Mutating a nanobody against L-serine ammonia-lyase

The target is the beta subunit of the iron-sulfur-dependent L-serine ammonia-lyase from Eubacteriales, or possibly one domain of it.

Target sequence: MDVSIFSVLGPVMIGPSSSHTAGAARLSKAAARIAGGRIKKVSFGLHGSFAKTYKGHATDKALLAGVLGLDEQDENIIRSYELADKSGLKYEFYTTDLGDVHENSVKMDFLMQDGRTVSVTGSSVGGGEIEILEKRYDSLF

Starting nanobody, numbered sequentially along the chain: DVQLVESGGGLVQPGGSLRLSCAASESIIPDNSMAWYRQGPGEQRELVAVIFIHGGTIYADSVKGRFTISRDNAKNMVYLLMSNLRPEDTAVYYCNRNRRGPWGQGTQVTVSS

Co-folded model of the target and the binder:
Amino acid sequence: MDVSIFSVLGPVMIGPSSSHTAGAARLSKAAARIAGGRIKKVSFGLHGSFAKTYKGHATDKALLAGVLGLDEQDENIIRSYELADKSGLKYEFYTTDLGDVHENSVKMDFLMQDGRTVSVTGSSVGGGEIEILEKRYDSLF
Amino acid sequence: DVQLVESGGGLVQPGGSLRLSCAASESIIPDNSMAWYRQGPGEQRELVAVIFIHGGTIYADSVKGRFTISRDNAKNMVYLLMSNLRPEDTAVYYCNRNRRGPWGQGTQVTVSS
């Protein structure tokens, strides 16, 4: 008898479990790397499927975890809000229409500690793949 | 896989200080949150300190005010400065970007008079 039958009957198992959460975490980590420095605040503009389901699929936690620098398989992804709050990363989430892009798209606006602004828009396109659609440096959010 | 090499441990008297270092075989430290863990005899590995890529840190309550985690991205190094050491800090210390490994051999810290 494998463990999967008992996971239905037992307590909720917590940790990174889906390609959707892994893709989101990879995407935001790539965006943070593009921003290139110490981040003061990140604003996530959620498009399409991300906007409709993020609270129910742990997508918000995964996006935040990637900006924190957590590995996409890190069991602490579920604690991303706590980790951000305790470590002083400011964040917000809002919904937006990014036009004719993949339904799992997000705009990430970074305010850096040194005052620079960086905007990265990207998509989690399935199979764990990500695409960077746009980068703007020192942009007018 | 990335190899992690911890160093700087040793035998120290209570109240003493040590600085631990962690080197990675690949340039992973600048792009990841990094943490120090410790494991005492017969105990589970426990989180000691975390440094996130935005520069923020979190410490276990037992070490707040005594330990400082830092990193040098140019050198691909993470450090743990330990001061006012106590016998209960005796453990093997490990650095890692996650709890599941791979783990290095660690560095032994022994606090005894």
């Amino acid at each position: 008898m494998d463990v999967s039958i008992f996971s239905v009957l037992g307590p909720v198992m917590i940790g990174p479990s889906s390609s959707h959460t892994a893709g989101a975490a990879r995407l935001s980590k790539a965006a943070a790397r593009i921003a290139g420095g110490r981040i003061k605040k990140v604003s996530f503009g959620l498009h399409g499927s991300f906007a409709k389901t993020y609270k129910g699929h742990a997508t918000d936690k995964a996006l935040l975890a990637g900006v924190l620098g957590l590995d996409e398989q890190d069991e602490n992804i579920i604690r991303s809000y706590e980790l951000a709050d305790k470590s002083g990363l400011k964040y917000e989430f809002y919904t937006t229409d990014l036009g004719d892009v993949h339904e799992n798209s997000v705009k990430m606006d970074f305010l850096m500690q040194d005052g620079r602004t960086v905007s990265v828009t990207g998509s989690s396109v399935g199979g764990g793949e990500i695409e960077i659609l746009e980068k703007r440096y020192d942009s007018l959010f | 896989d990335v190899q992690l090499v911890e160093s700087g441990g040793g035998l120290v008297q209570p109240g003493g200080s040590l600085r631990l270092s962690c080197a990675a075989s690949e340039s992973i430290i600048p792009d990841n949150s990094m943490a120090w863990y410790r494991q005492g005899p017969g105990e589970q590995r426990e989180l000691v300190a975390v440094i996130f890529i935005h520069g923020g840190t979190i410490y276990a309550d037992s070490v707040k005010g005594r330990f400082t985690i830092s990193r040098d991205n140019a050198k691909n190094m993470v450090y743990l400065l330990m001061s006012n050491l106590r016998p209960e800090d005796t453990a093997v210390y490990y650095c890692n970007r996650n709890r599941r490994g791979p783990w290095g051999q660690g560095t032994q810290v022994t606090v005894s008079s």

All structures and binding outcomes here are computed predictions, not measurements.

The first variant, F52W, enlarges a CDR2 phenylalanine that rests against target L68, L83 and S87. The result is a large predicted loss, and the starting design remains the running best. The variant cannot be placed reliably on the target, perhaps because tryptophan is too bulky for this site.

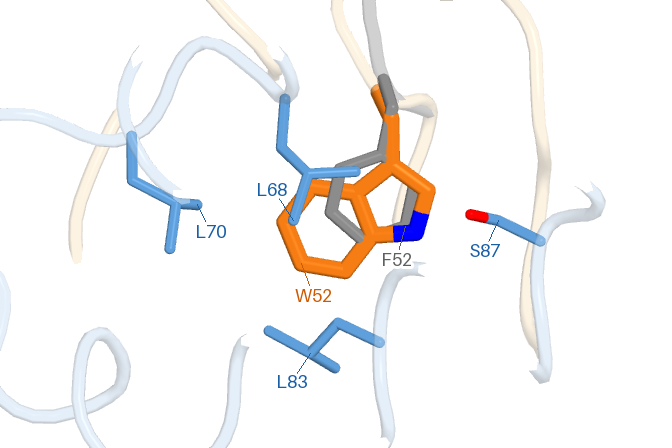
F52W is overlaid on the earlier design's pose, with the old side chain gray, the new one orange, and target L68, L70, L83 and S87 blue. In every panel, a dashed line is a polar contact in that particular model; the text counts only contacts that most of the models share.

G56A+R99L changes a CDR2 glycine that grazes target S87 and a CDR3 arginine that grazes target E75. The pair is predicted to be very damaging and is dropped. No dependable binding arrangement emerges. Position 56 may need glycine's small size or backbone freedom, but either mutation could be responsible.

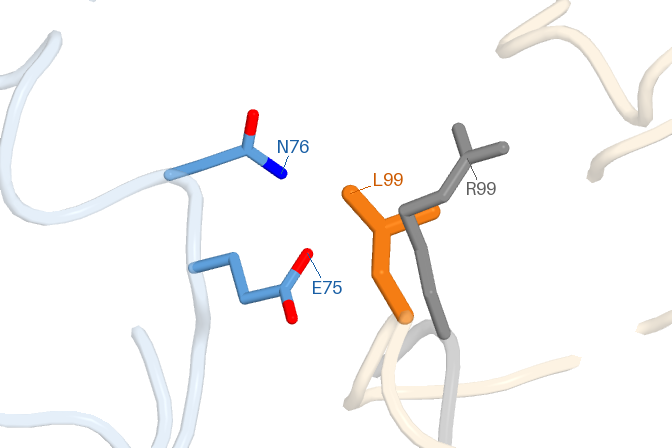
R99L is shown with target E75 and N76.

D31Y+R99K replaces a CDR1 aspartate that forms a salt bridge with target R33, along with the arginine near target E75. Predicted binding is about the same, so neither mutation is kept. Y31 lies against R33 without the charge pair, and K99 still skims E75. The salt bridge therefore seems replaceable.

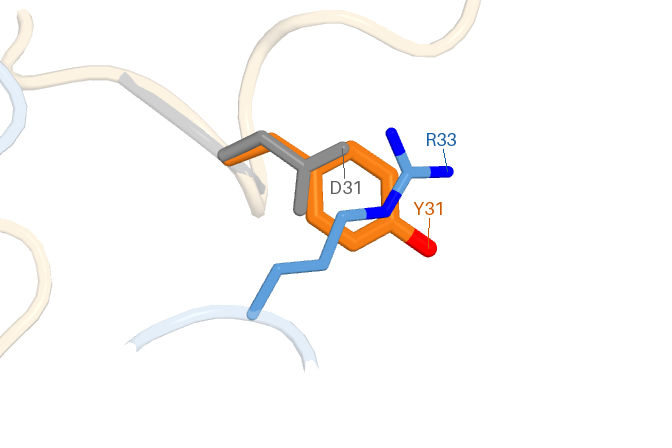
D31Y is shown with target R33.

In N32Q+N98D, the CDR1 asparagine being replaced hydrogen-bonds to target K29, and the CDR3 asparagine lightly touches target D74. This variant is a poorer predicted binder and is set aside. Q32 loses the hydrogen bond and only brushes target K29 and G69, while D98 stays near D74. The longer amide may fit poorly, the two aspartates may repel, or both.

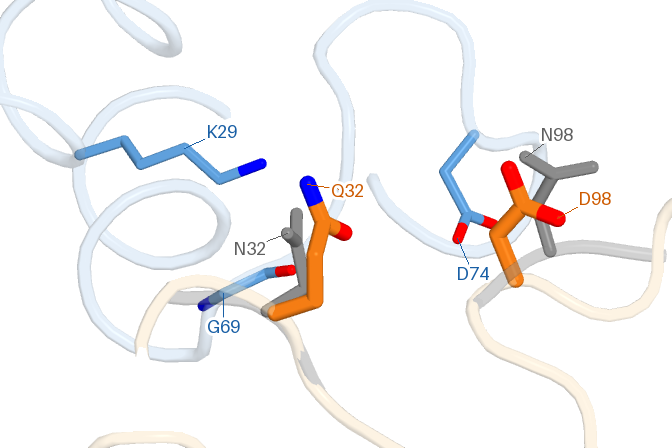
N32Q+N98D is shown with target K29, G69 and D74.

G56D+R100K alters the glycine beside target S87 and a CDR3 arginine just within reach of target Q73. It is predicted to bind far more weakly and is discarded. Its placement on the target is uncertain. Both replacements of G56 accompany large losses, suggesting that glycine matters here, although neither is tested alone.

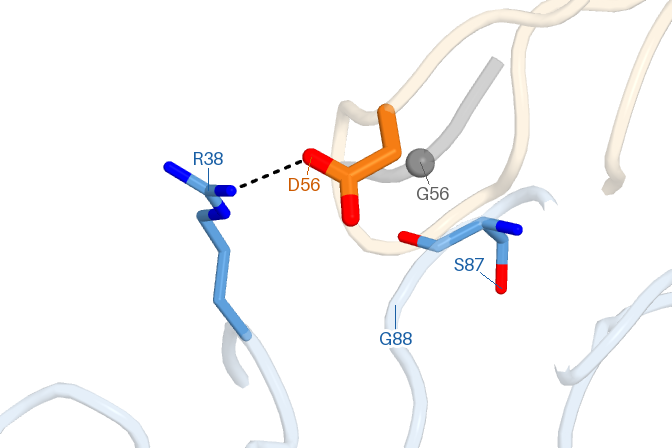
G56D is shown with target R38, S87 and G88.

S33A+R99S changes a CDR1 serine whose backbone hydrogen-bonds to that of target G69, and shortens the arginine near target E75. This brings a predicted gain, and both mutations enter the running best. A33 keeps the backbone bond and also nestles against G69, while S99 grazes target N76. A snugger fit at 33 or the removal of a long, little-used side chain at 99 could account for it.

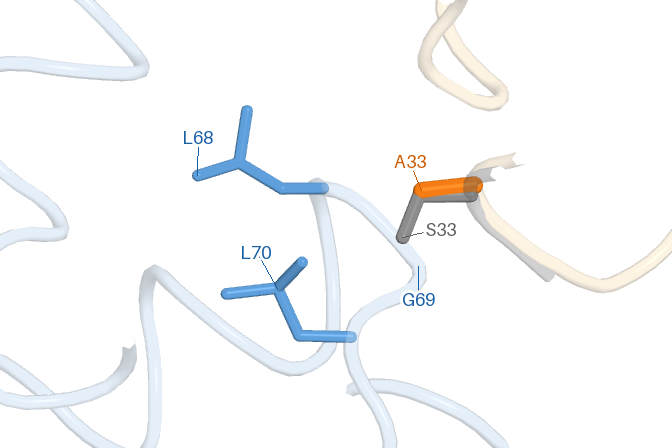
S33A is shown with target L68, G69 and L70.

A33S+I53T restores the serine beside target G69 and replaces a CDR2 isoleucine that contacts target V67, L68 and G69 and shares a backbone hydrogen bond with L68. The pair is predicted to be tolerated without benefit, so the running best stands. Both backbone bonds persist. S33 adds a hydrogen bond to the G69 backbone, and T53 adds bonds to the V67 and L68 backbones. These may only repay the cost of taking the hydroxyls out of water.

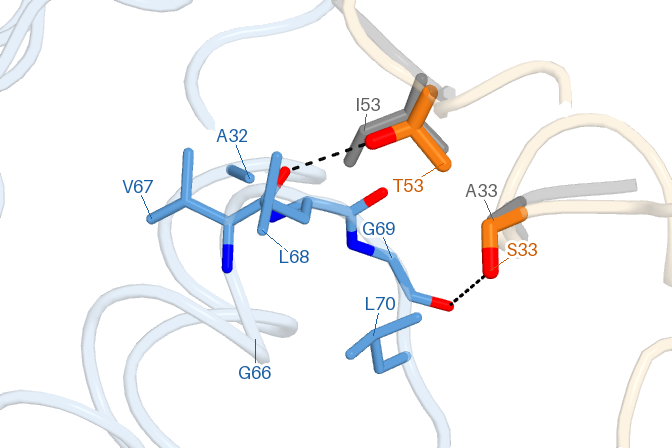
A33S+I53T is shown with target A32 and G66 through L70.

D31N+I53A neutralizes the aspartate paired with target R33 and trims the isoleucine lying along target V67 to G69. It is predicted to boost binding and becomes the running best. N31 touches and hydrogen-bonds to R33, while A53 gives up the packing but holds the backbone bond to L68. Position 53 seems to work mainly through its backbone, though the gain cannot be assigned to either mutation.

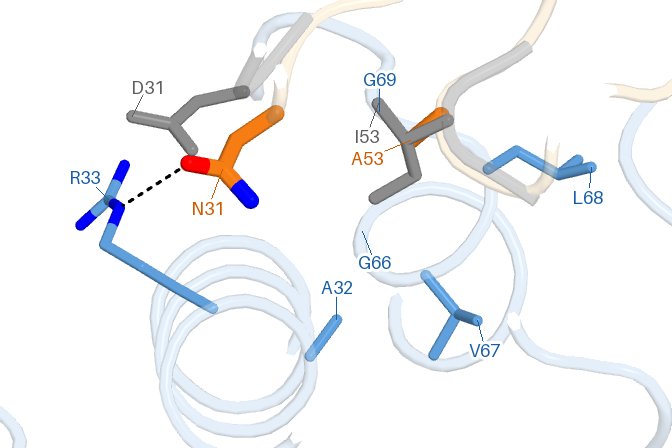
D31N+I53A is shown with target A32, R33 and G66 through G69.

N31R+N98D puts charges in place of the asparagine bonded to target R33 and the one near target D74. Together they are predicted to diminish binding, and neither is kept. R31 lies against R33 without the hydrogen bond, and D98 sits close to target D71 and D74. Binder H54 also trades packing against target S87 for a backbone bond with target I39. Like charges meet at both mutated sites, so repulsion is a plausible cause, consistent with the earlier loss involving N98D.

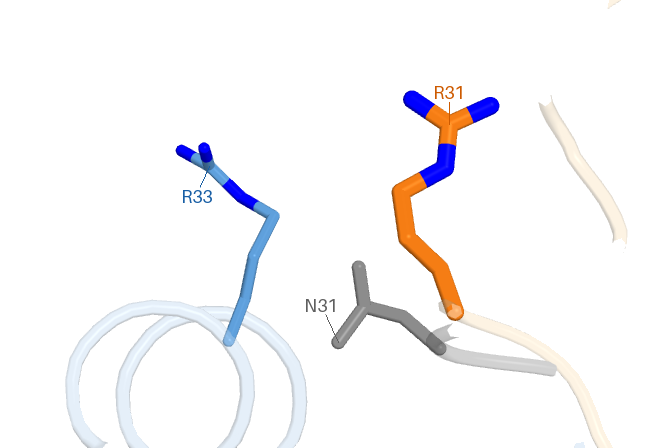
N31R is shown with target R33.

A53D+R100Y changes the alanine bonded to the backbone of target L68 and the arginine that skims target Q73. A large predicted loss follows, leaving the running best unchanged. D53 keeps the backbone bond and Y100 hydrogen-bonds to target D71, but the nanobody shifts on the target. A carboxylate is probably costly among the backbone carbonyls and nonpolar groups around 53, although Y100 may contribute.

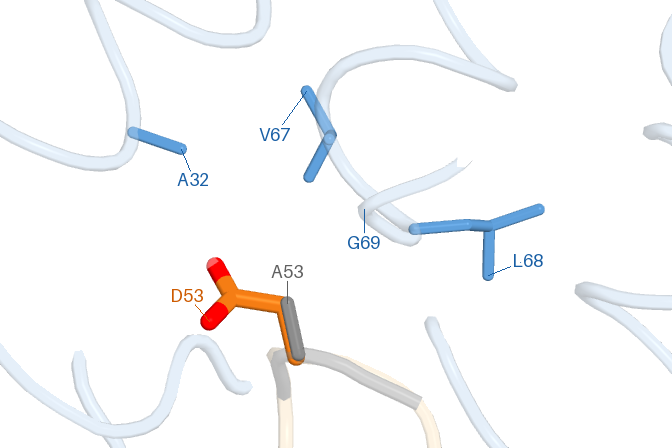
A53D is shown with target A32, V67, L68 and G69.

N98F, made alone, replaces the CDR3 asparagine that makes only glancing contact with target D74. The variant is predicted to bind more tightly and becomes the running best. F98 settles against target L70, N76 and L83, and binder R97 gains a salt bridge with target D71. Binder H54 again exchanges S87 packing for the backbone bond to I39. The ring likely helps by covering leucines that asparagine leaves unused.

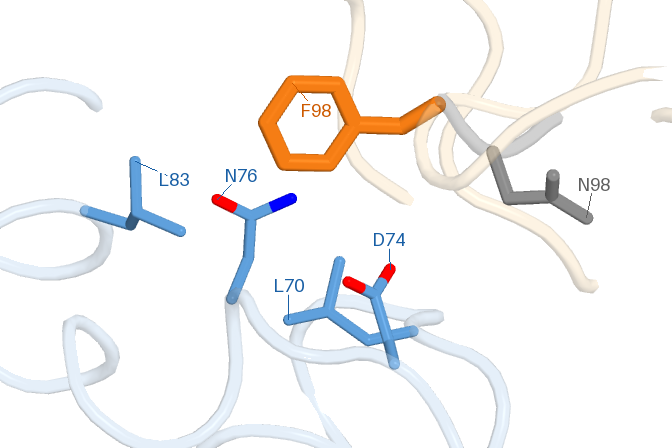
N98F is shown with target L70, D74, N76 and L83.

A33V+F98H enlarges the alanine bonded to target G69 and swaps the ring resting on target L70, N76 and L83 for a more polar one. This is a much poorer predicted binder and is not carried forward. V33 keeps its backbone bond and presses on G69 and L70. H98 leaves the leucines to hydrogen-bond with target D71, and binder R97 loses its salt bridge. Losing the nonpolar cover and the charge pair is a likely cause, with crowding by valine also possible.

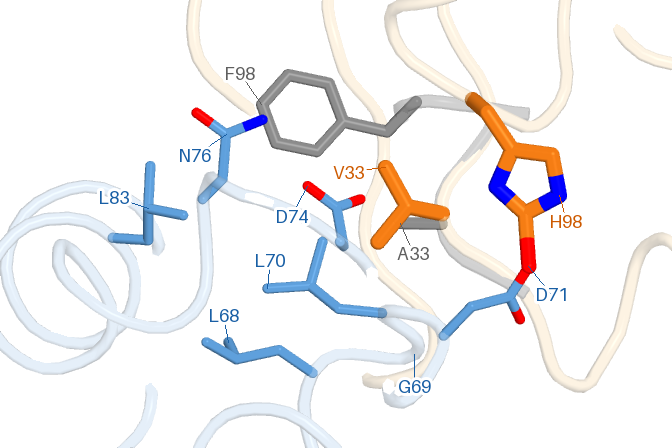
A33V+F98H is shown with target L68 through D71, D74, N76 and L83.

N31D+F98Y returns aspartate to the position touching target R33 and adds a hydroxyl to the ring on target L70, N76 and L83. Predicted binding hardly moves, and the running best stays. D31 regains its salt bridge, while Y98 keeps L70 and N76, loses L83 and hydrogen-bonds to target R79. Elsewhere in the binder, S99 bonds to N76, R97 loses its salt bridge, and H54 gains packing on target L68 and S87 but loses its bond to the S87 backbone. These exchanges appear to cancel.

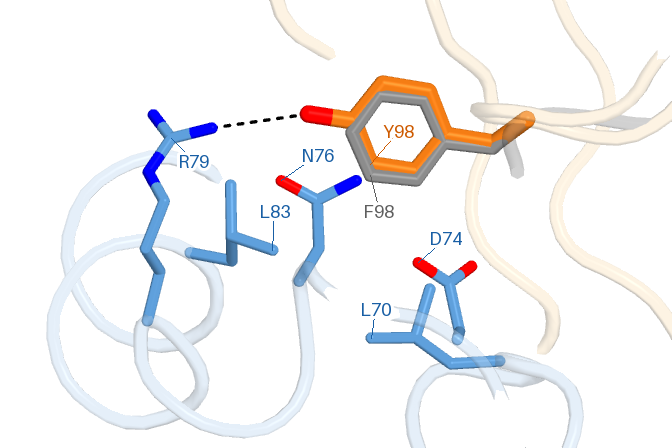
F98Y is shown with target L70, D74, N76, R79 and L83.

F52L+R100E replaces the ring against target L68, L83 and S87, and reverses the charge of an arginine that now has no lasting target contact. The pair is predicted to be damaging and is dropped. L52 reaches L83 and S87 but not L68, and E100 finds no stable partner. Leucine may underfill a site that tryptophan overfills, though extra negative charge on CDR3 could also hurt.

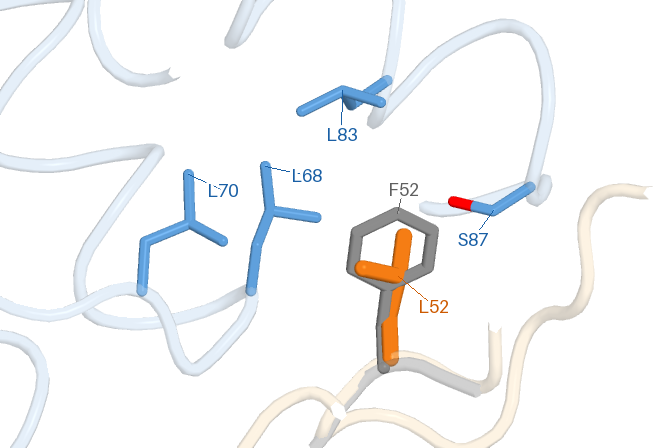
F52L is shown with target L68, L70, L83 and S87.

G101F adds a ring at a CDR3 glycine that makes no consistent contact with the target. It is predicted to be neutral and is not adopted. F101 also stays clear, although binder S99 gains hydrogen bonds to target D74 and N76, and binder R100 a salt bridge with target D71. The contacts do not explain why these additions bring no gain.

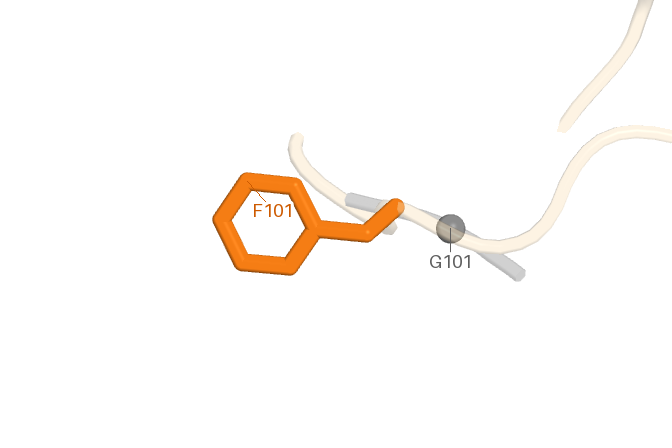
G101F is shown with no target residue close enough to draw.

The best design overall carries D31N+S33A+I53A+N98F+R99S. It is a far better predicted binder than the start, and its interface is modelled with confidence.

Final sequence: DVQLVESGGGLVQPGGSLRLSCAASESIIPNNAMAWYRQGPGEQRELVAVIFAHGGTIYADSVKGRFTISRDNAKNMVYLLMSNLRPEDTAVYYCNRFSRGPWGQGTQVTVSS

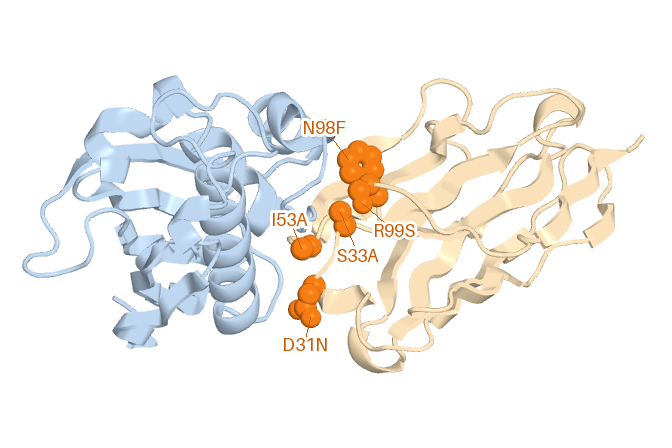
The final complex is shown with the target pale blue, the binder pale orange, and side chains that differ from the start as orange spheres.

The predictions favor a binder that covers the target's leucines with phenylalanine-sized rings: F52 on L68 and L83, and F98 on L70 and L83, where tyrosine also appears tolerated. They favor small, uncharged residues at binder positions 33 and 53, whose backbones pair with target G69 and L68. Binder H54 and I58, never varied, extend the interface across target I39, K86, S87 and L89.

Around this core, the favored design pairs binder N32 with target K29, and binder R97 and S99 with target D71. It retains G56, while position 31 appears to accept asparagine, aspartate or tyrosine. The predictions argue against tryptophan at 52 and, less certainly because the mutations come in pairs, against leucine at 52, arginine at 31, glutamine at 32, valine at 33, histidine at 98, replacing G56, and acidic side chains at 53 or where CDR3 faces target D71 and D74.